# A nanobody interface on a MaoC family dehydratase

A phenylalanine near the N-terminus of the target, a MaoC family dehydratase, is the most distinctive residue of this site. It projects from a loop beside a helix and a set of strands, and two loops of the starting nanobody (VHH) close around it. All structures and binding effects described here are computational predictions, with no experimental measurement behind them.

Target sequence: MGFELPGVKKQMVIQLMGSSAWGRTNPIHWDYETSVASGLPAPIATGQMSTAYLGEMLVQSFGEAVFKGSKMQCKYISPIFAGDTVTAKGVVRETTPVGGHIRFKVEMWVENQDGKLVTVGSAEITV

Starting nanobody: DVQLQASGGGSVQAGGSLRLSCVASQNIFGDSIMGWYRQVPGSQRERVALIAEEATSYAGSVEGRFTISRDNAKNSIYLQMNNLKPEDSAVYYCRAFDTDDYWGQGTQVTVSS

Co-folded model of the target and the binder:
Amino acid sequence: MGFELPGVKKQMVIQLMGSSAWGRTNPIHWDYETSVASGLPAPIATGQMSTAYLGEMLVQSFGEAVFKGSKMQCKYISPIFAGDTVTAKGVVRETTPVGGHIRFKVEMWVENQDGKLVTVGSAEITV
Amino acid sequence: DVQLQASGGGSVQAGGSLRLSCVASQNIFGDSIMGWYRQVPGSQRERVALIAEEATSYAGSVEGRFTISRDNAKNSIYLQMNNLKPEDSAVYYCRAFDTDDYWGQGTQVTVSS
Repeated sequence: MGFELPGVKKQMVIQLMGSSAWGRTNPIHWDYETSVASGLPAPIATGQMSTAYLGEMLVQSFGEAVFKGSKMQCKYISPIFAGDTVTAKGVVRETTPVGGHIRFKVEMWVENQDGKLVTVGSAEITV
Repeated sequence: DVQLQASGGGSVQAGGSLRLSCVASQNIFGDSIMGWYRQVPGSQRERVALIAEEATSYAGSVEGRFTISRDNAKNSIYLQMNNLKPEDSAVYYCRAFDTDDYWGQGTQVTVSS
């Protein structure tokens, strides 16, 4: 069925949501009035934050191997708002022996507090 | 809650063998990736061996000398360590991870010249 990985849970506070380089240039990531004027109920997180949490989850499990030729793909399918609690999760779907190592193929995603998918992705890590 | 207990460490002369054991307090078989790590004082823990289903991985420094194995009926993993070298001296930790990340308390291995 697959090996579930330990998840990474984060509470989204507005101080963090504008912290990336891209987030500082667009106030929809840190300013309530701008976000509401743009048709959003609250400031939204940058995609880089969601990707970073998935990376953190992979590093917790596989360590430095994540930085040695792994592949990651992510798709941002719903906004993450200030006040949300998000959880990065993953399942190892394939394990393949490769020359004395294991290539892991991971299906991964980020859920909000309501169980709604906000980011989906995959990774390949050779350990 | 799952608890991991590592044992089997000790002192041995270079060229000798030891077998480490790690027993889980609950049945976690089939659902976890398991492994052995080691640490010398002042360094980060280093992955020694990993097992997922029947696939195994070894650090280059131990390949051919160490063998990880699993016994699901005994809730245990093992590390057979042959042709030990002084560089293998470390505290050895077992690890299992699934939705949670479990670590054993460690067992000391000391290899003298």

Numbering is sequential along each chain and follows no antibody scheme. The phenylalanine is target Phe3, contacted by nanobody Ile33 in CDR1 and by Ala52 and Glu53 in CDR2. CDR2 also lies along the target's strands, while CDR3 spans the N-terminal loop and the helix. Each mutant is compared with the template, the best design at that point, and substitutions are always in the nanobody.

## CDR3 and the N-terminal loop

The first mutant combines Phe97 to Val with Asp100 to Tyr and is predicted to be deleterious. Phe97 rests against target Leu5, Pro6, Ser61 and Phe62, whereas valine reaches only Pro6. Position 100 stays peripheral, and the hydrogen bond from framework Arg47 to the backbone of target Phe62 disappears. A few contacts form elsewhere, but probably too little to replace a ring bridging loop and helix, although the two substitutions cannot be separated.

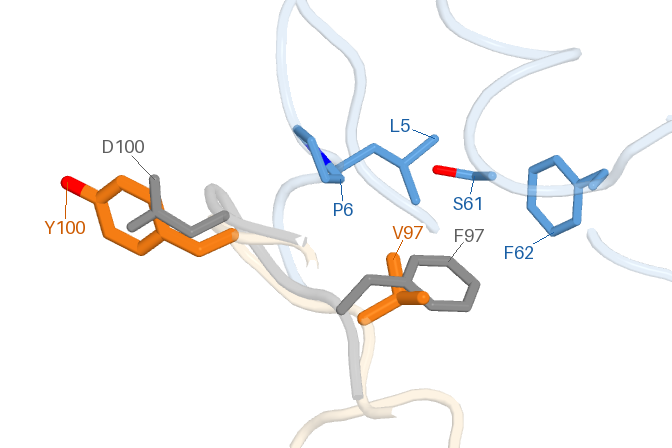
Phe97 to Val and Asp100 to Tyr near target Leu5, Pro6, Ser61 and Phe62, with old side chains gray, new ones orange and target residues blue. In every panel, a dashed line is a polar contact in that particular model; the text follows the consensus of the predictions, so the two can differ.

Thr99 to Arg with Asp100 to Asn is predicted to be neutral. Arginine keeps the threonine's packing against target Glu4 and adds a salt bridge and a backbone hydrogen bond to it, while Asn100 remains marginal. An exposed ion pair may repay little more than the cost of displacing water and ordering a long side chain. Neither substitution is kept.

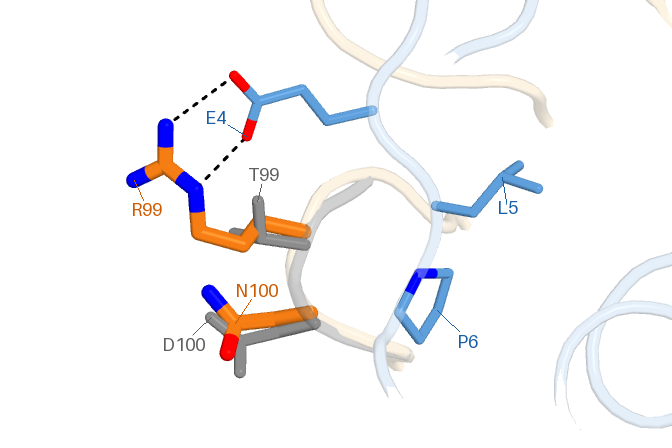
Thr99 to Arg and Asp100 to Asn beside target Glu4, Leu5 and Pro6.

## The hydrophobic surface facing CDR1 and CDR2

With Ala55 to Ser in CDR2, the modelled interface deteriorates. Both residues contact target Ile102, but serine brings a hydroxyl to a nonpolar surface, which plausibly explains the penalty. Nanobody Arg47 also loses its bond to the target backbone, while Thr99 gains one.

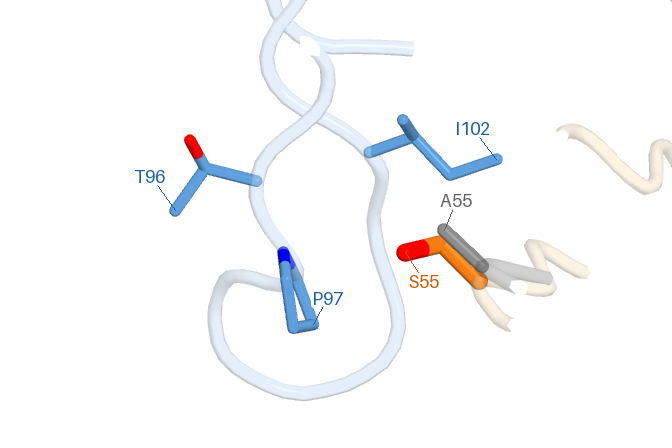
Ala55 to Ser beside target Thr96, Pro97 and Ile102.

Ile33 to Met together with Thr99 to Ser is predicted to be deleterious. Methionine meets the same aromatic cluster as isoleucine, target Phe3, Phe62 and Phe104, and serine stays against target Glu4, with a backbone hydrogen bond. However, nanobody Glu53 comes away from target Phe3, and Phe97 from target Leu5. The compact, branched isoleucine may seat the surrounding loops better, though Ser99 could share responsibility.

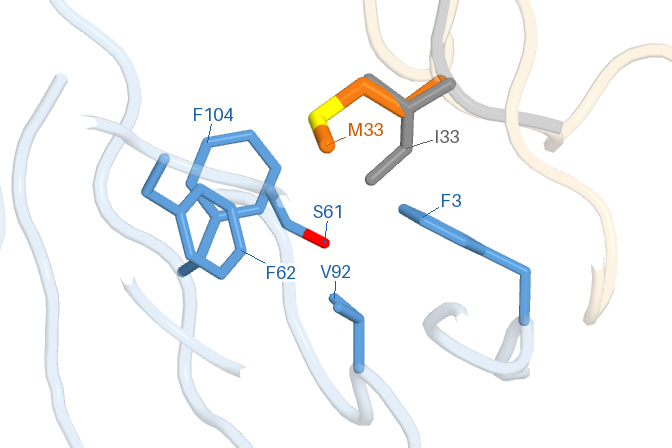
Ile33 to Met among target Phe3, Phe62 and Phe104.

When Ser32 to Met in CDR1 is paired with Thr56 to Val in CDR2, the modelled interface improves. Position 32 only grazes target Phe3, and position 56 skirts target Gly100, His101 and Ile102, both before and after. Each substitution makes the rim less polar, but the contacts do not account for the gain. This mutant becomes the template.

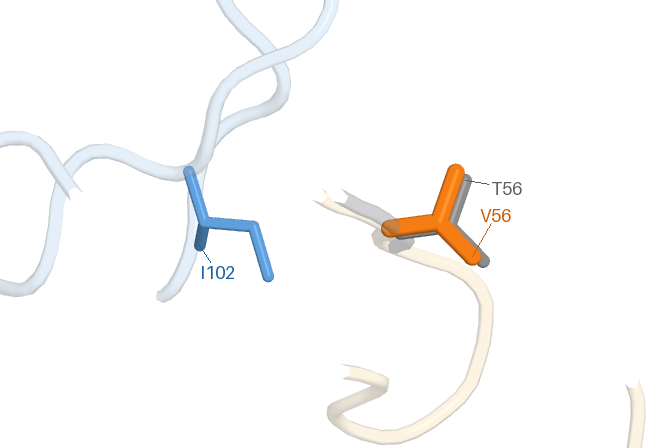
Thr56 to Val near target Ile102.

## The strand edge and the helix

A mutant carrying Ala55 to Asp, Ser57 to Asp, Phe97 to Trp and Asp100 to Ile is predicted to be strongly deleterious. It cannot be placed reliably on the target, so only the former contacts offer clues. Ala55 lies on target Ile102, and Ser57 lies on target His101 and Ile102 while hydrogen-bonding to the backbone of Val127. Carboxylates would be costly to bury there, and tryptophan may crowd the space of Phe97, but no single cause can be assigned.

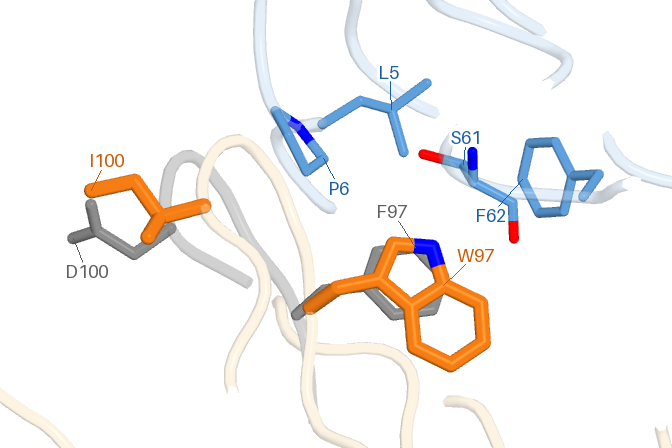
Phe97 to Trp and Asp100 to Ile, laid onto the template's pose, near target Leu5, Pro6, Ser61 and Phe62.

Ala52 to Thr with Arg95 to Lys makes the modelled interface deteriorate sharply, leaving the binding mode uncertain. In the template, Ala52 fits against target Phe3 and Phe104, and Arg95 in CDR3 donates hydrogen bonds to the backbone of target Gln60 and Ser61. Threonine may be too bulky, and lysine keeps the charge without the guanidinium group's spread of donors. Either could be responsible.

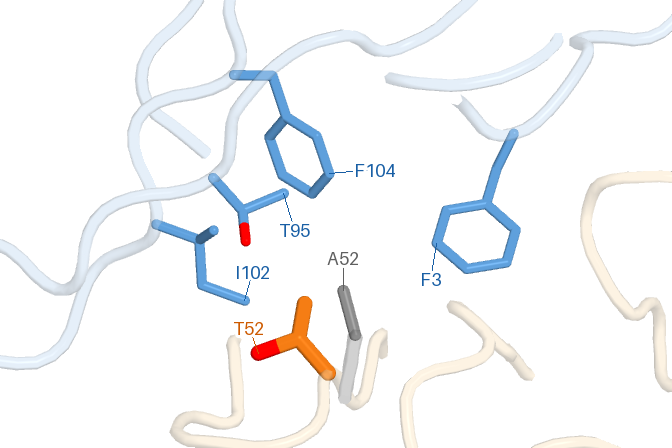
Ala52 to Thr beside target Phe3, Thr95, Ile102 and Phe104.

The combination of Ser57 to Gln, Tyr58 to Asp, Phe97 to Met and Asp98 to Leu is predicted to be highly deleterious. No dependable arrangement of the complex emerges. The substitutions disturb both ends of the interface: Ser57 and Tyr58, whose backbone bonds to that of target Gly100, at the strand edge, and Phe97 and the peripheral Asp98 at the N-terminal loop. A longer residue at 57 and the missing ring at 97 are both plausible causes.

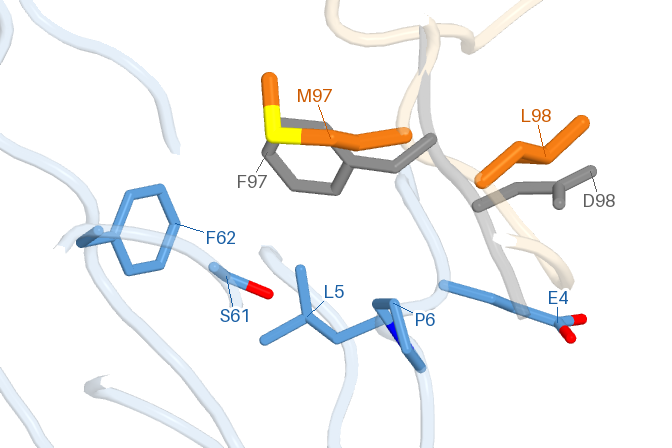
Phe97 to Met and Asp98 to Leu, laid onto the template's pose, near target Glu4, Leu5, Pro6, Ser61 and Phe62.

With Asp31 to His, Leu50 to Ile, Asp98 to Tyr and Asp101 to Tyr, the modelled interface deteriorates severely. Here the nanobody shifts, and new contacts appear: His31 packs against target Phe3 and Pro6, Ile50 extends from target Val127 to His101 and Ile102, and Tyr98 meets target Pro6 and Gln60. Tyr101, however, gives up the aspartate's contact with target Pro6, and nanobody Ile33 and Ala52 both leave target Phe3. Added contacts apparently do not compensate for losing the original fit around that ring.

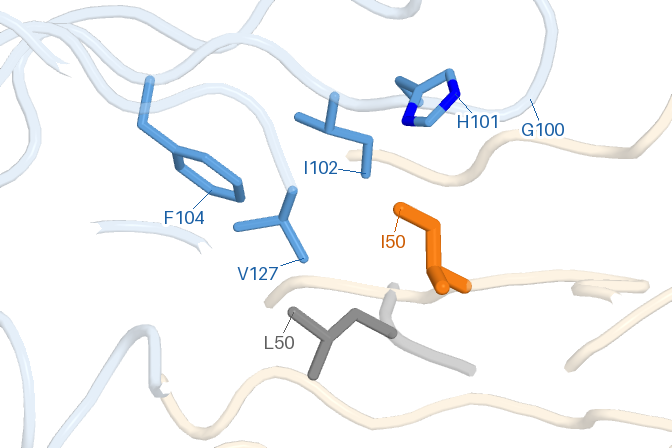
Leu50 to Ile near target His101, Ile102, Phe104 and Val127.

Phe97 to Tyr accompanied by Asp100 to Gln is predicted to be markedly deleterious, and the nanobody's position becomes ill defined. Tyrosine adds a hydroxyl to a ring that sits against target Leu5, Pro6 and Ser61, where it may lack room or a partner. The longer side chain at peripheral position 100 could equally contribute.

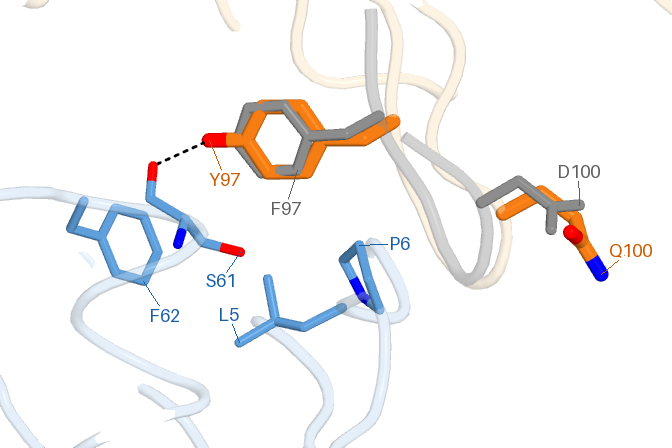
Phe97 to Tyr and Asp100 to Gln near target Leu5, Pro6, Ser61 and Phe62.

A mutant with Ser57 to Pro, Tyr58 to Asn, Arg95 to Pro and Asp98 to Glu is also predicted to be strongly deleterious. It yields no trustworthy complex. Proline constrains the main chain and donates no hydrogen bond, so it would remove the bonds from Arg95 to the target's helix and could distort the segment facing target Gly100 and Val127. The individual effects remain unresolved.

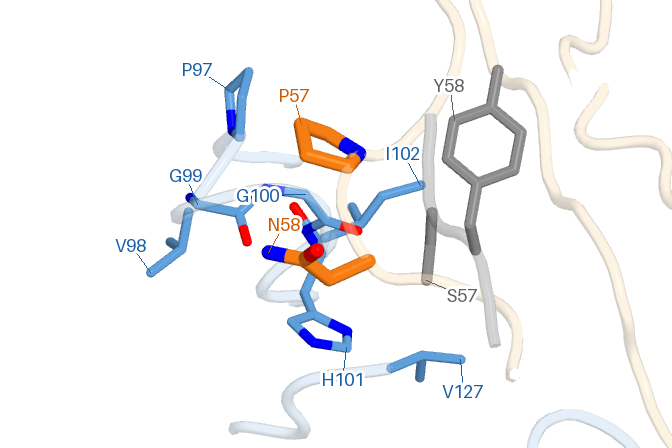
Ser57 to Pro and Tyr58 to Asn, laid onto the template's pose, beside target Gly100, His101, Ile102 and Val127.

## Loop positions in and around the interface

Asp100 to Ile, made alone, causes the modelled interface to deteriorate drastically. The complex is no longer placed with confidence, although Asp100 only brushes target Pro6, so direct contacts do not explain the result. A branched hydrophobic residue may disfavor the conformation that CDR3 needs. This substitution could by itself account for the outcome of the earlier mutant containing Trp97.

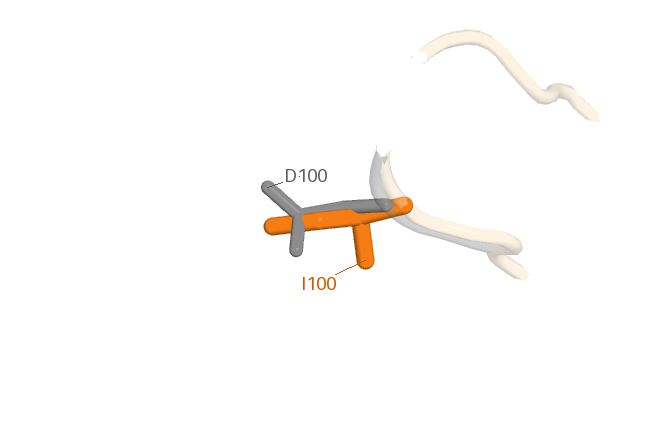
Asp100 to Ile, with no target residue close enough to be drawn.

Asp31 to Asn with Ser57 to His is predicted to be very deleterious, again without a settled binding mode. Asp31 is only at the fringe of target Phe3, whereas Ser57 fits against target His101 and Ile102 and bonds to Val127. An imidazole ring in the serine's place is the likelier cause, though it is not tested alone.

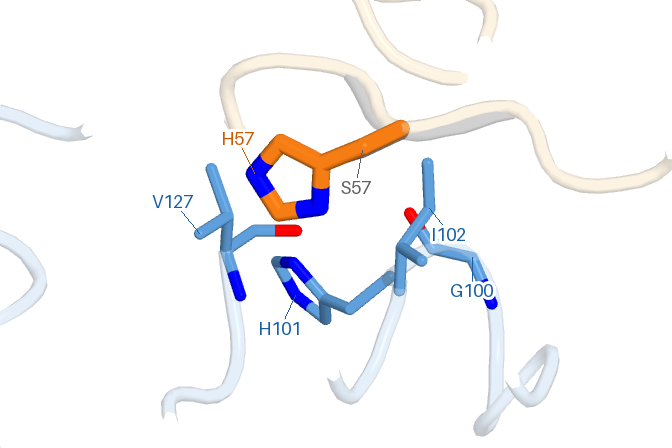
Ser57 to His, laid onto the template's pose, beside target Gly100, His101, Ile102 and Val127.

For Phe97 to Val with Asp100 to Glu, the modelled interface deteriorates greatly, and the mutant's contacts cannot be assigned. Valine is presumably again too short to span target Leu5, Pro6 and Ser61. The loss exceeds that of the first Val97 mutant, but both the template and the residue at 100 differ, so glutamate cannot be singled out.

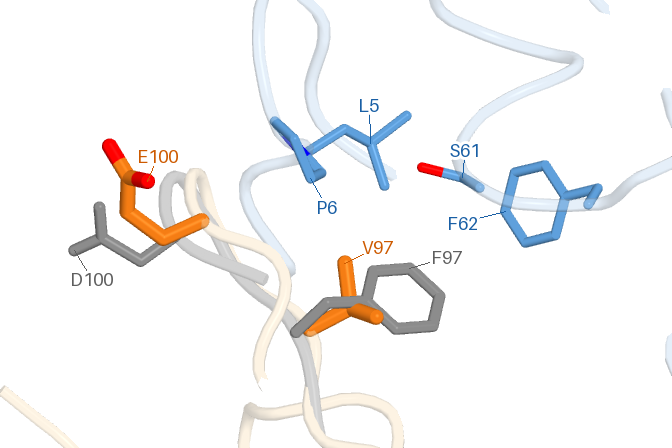
Phe97 to Val and Asp100 to Glu, laid onto the template's pose, near target Leu5, Pro6, Ser61 and Phe62.

The single substitution Asp31 to Lys is predicted to be neutral. Lysine stays at the margin of target Phe3 and approaches Glu4 without forming a salt bridge. Tolerance of a charge reversal suggests a position largely exposed to solvent. The template is unchanged.

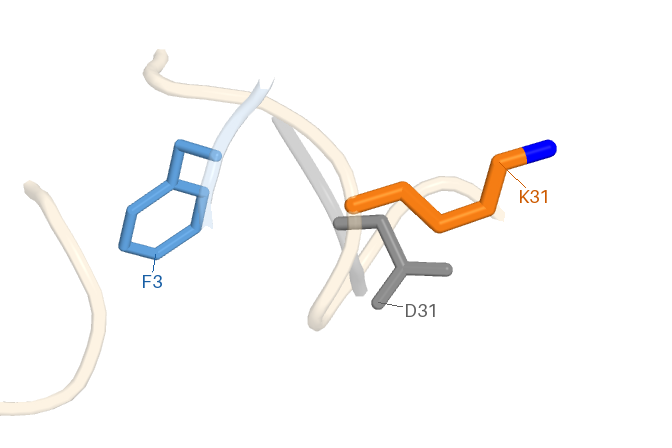
Asp31 to Lys near target Phe3.

Combining Gly30 to Leu, Asp31 to Lys, Met32 to Ser and Asp100 to Asn is predicted to be beneficial. Positions 30 to 32 remain on the outskirts of target Phe3, and position 100 on those of target Pro6. The gains lie elsewhere, as nanobody Ala55 packs against target Pro97, Arg95 against target Ser61, and Phe97 against target Phe62. The substitutions may help the loops seat more closely, but none can be credited individually. This mutant becomes the template, with the original serine restored at 32.

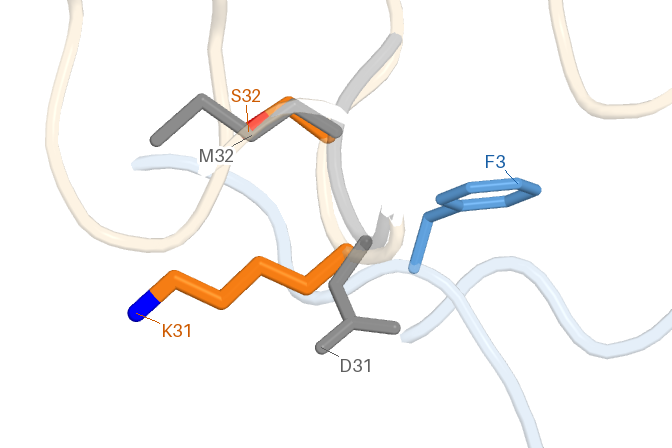
Asp31 to Lys and Met32 to Ser near target Phe3.

Reverting Val56 to Thr is predicted to be neutral. These similarly shaped residues make the same slight contact with target Gly100, His101 and Ile102, so polarity here seems to matter little in this template. Valine is retained.

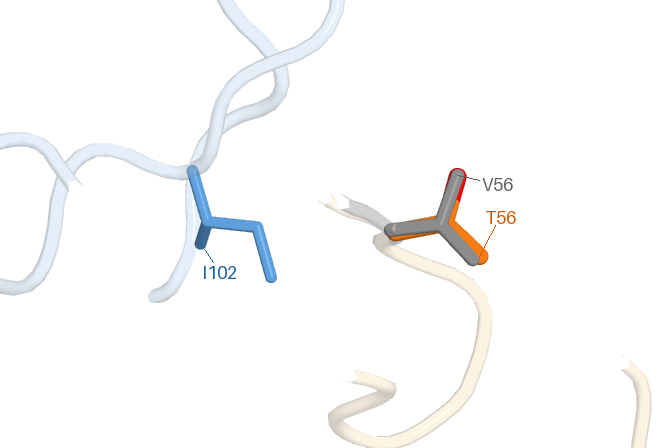
Val56 to Thr near target Ile102.

Ser57 to Ile with Tyr58 to Arg is predicted to be severely deleterious, and no credible placement is found. Isoleucine adds bulk and removes the hydroxyl where serine meets target His101, Ile102 and Val127. The bond from position 58 to target Gly100 uses the backbone, but arginine could still disturb it indirectly. Every mutant that replaces Ser57 fares this badly, although each carries other substitutions.

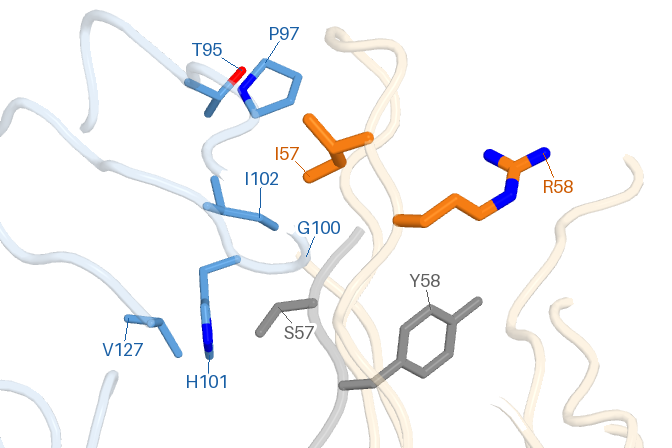
Ser57 to Ile and Tyr58 to Arg, laid onto the template's pose, beside target Pro97, Gly100, His101, Ile102 and Val127.

With Asp98 to Asn alone, the modelled interface improves. Both residues lie loosely alongside target Glu4, Leu5 and Pro6, and no new contact appears. Asparagine preserves the shape while removing a negative charge near target Glu4, so reduced repulsion is a reasonable inference. The substitution is carried forward.

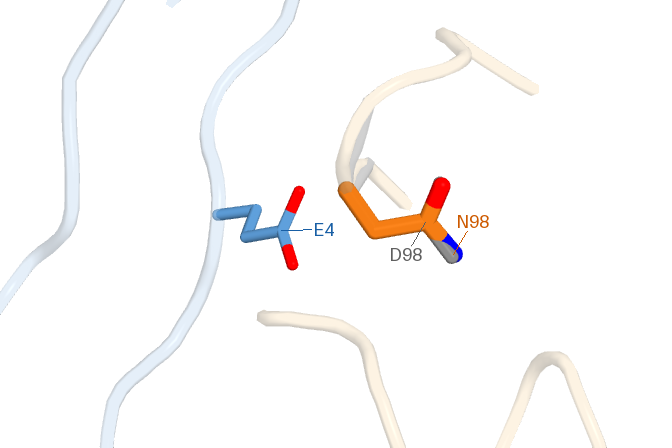
Asp98 to Asn near target Glu4.

## The complex as a whole

The Asn98 mutant is the best design overall. Its interface is modelled with confidence, and it is predicted to be far better than the starting nanobody. It carries Gly30 to Leu, Asp31 to Lys, Thr56 to Val, Asp98 to Asn and Asp100 to Asn, all at the rim of the interface.

Final nanobody: DVQLQASGGGSVQAGGSLRLSCVASQNIFLKSIMGWYRQVPGSQRERVALIAEEAVSYAGSVEGRFTISRDNAKNSIYLQMNNLKPEDSAVYYCRAFNTNDYWGQGTQVTVSS

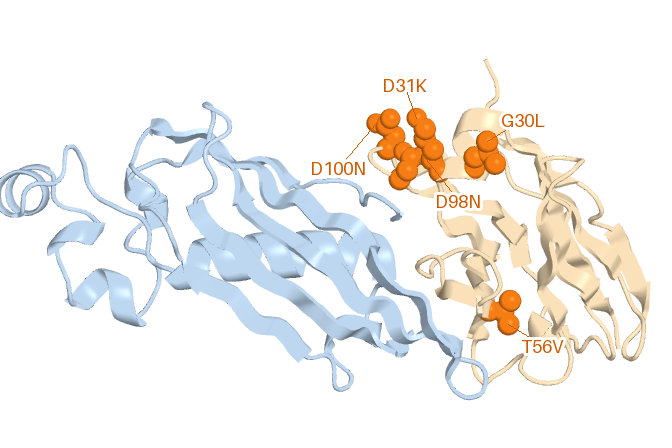
The final complex, with the target pale blue, the nanobody pale orange and side chains that differ from the start shown as orange spheres.

The predictions favor keeping a closely fitted hydrophobic core. Nanobody Ile33 lies among target Phe3, Phe62 and Phe104, Leu50 covers target Phe104 and Val127, and Phe97 bridges the target's N-terminal loop and helix. Small nonpolar side chains suit position 52, against target Phe3, and position 55, against target Pro97 and Ile102. The polar anchors all address the target's backbone: Arg47 and Arg95 at the helix, and the small Ser57 and the main chain of Tyr58 at the strand edge. Because most of these residues are varied only in combination, if at all, their individual importance is inferred.

At the rim, the predictions favor fewer acidic residues, most clearly asparagine at 98 near target Glu4, and a short polar side chain such as aspartate or asparagine at 100. They disfavor serine at 55, isoleucine at 100, combinations that replace Ser57, Arg95 or Phe97, and added bulk that moves the nanobody away from its fit around target Phe3.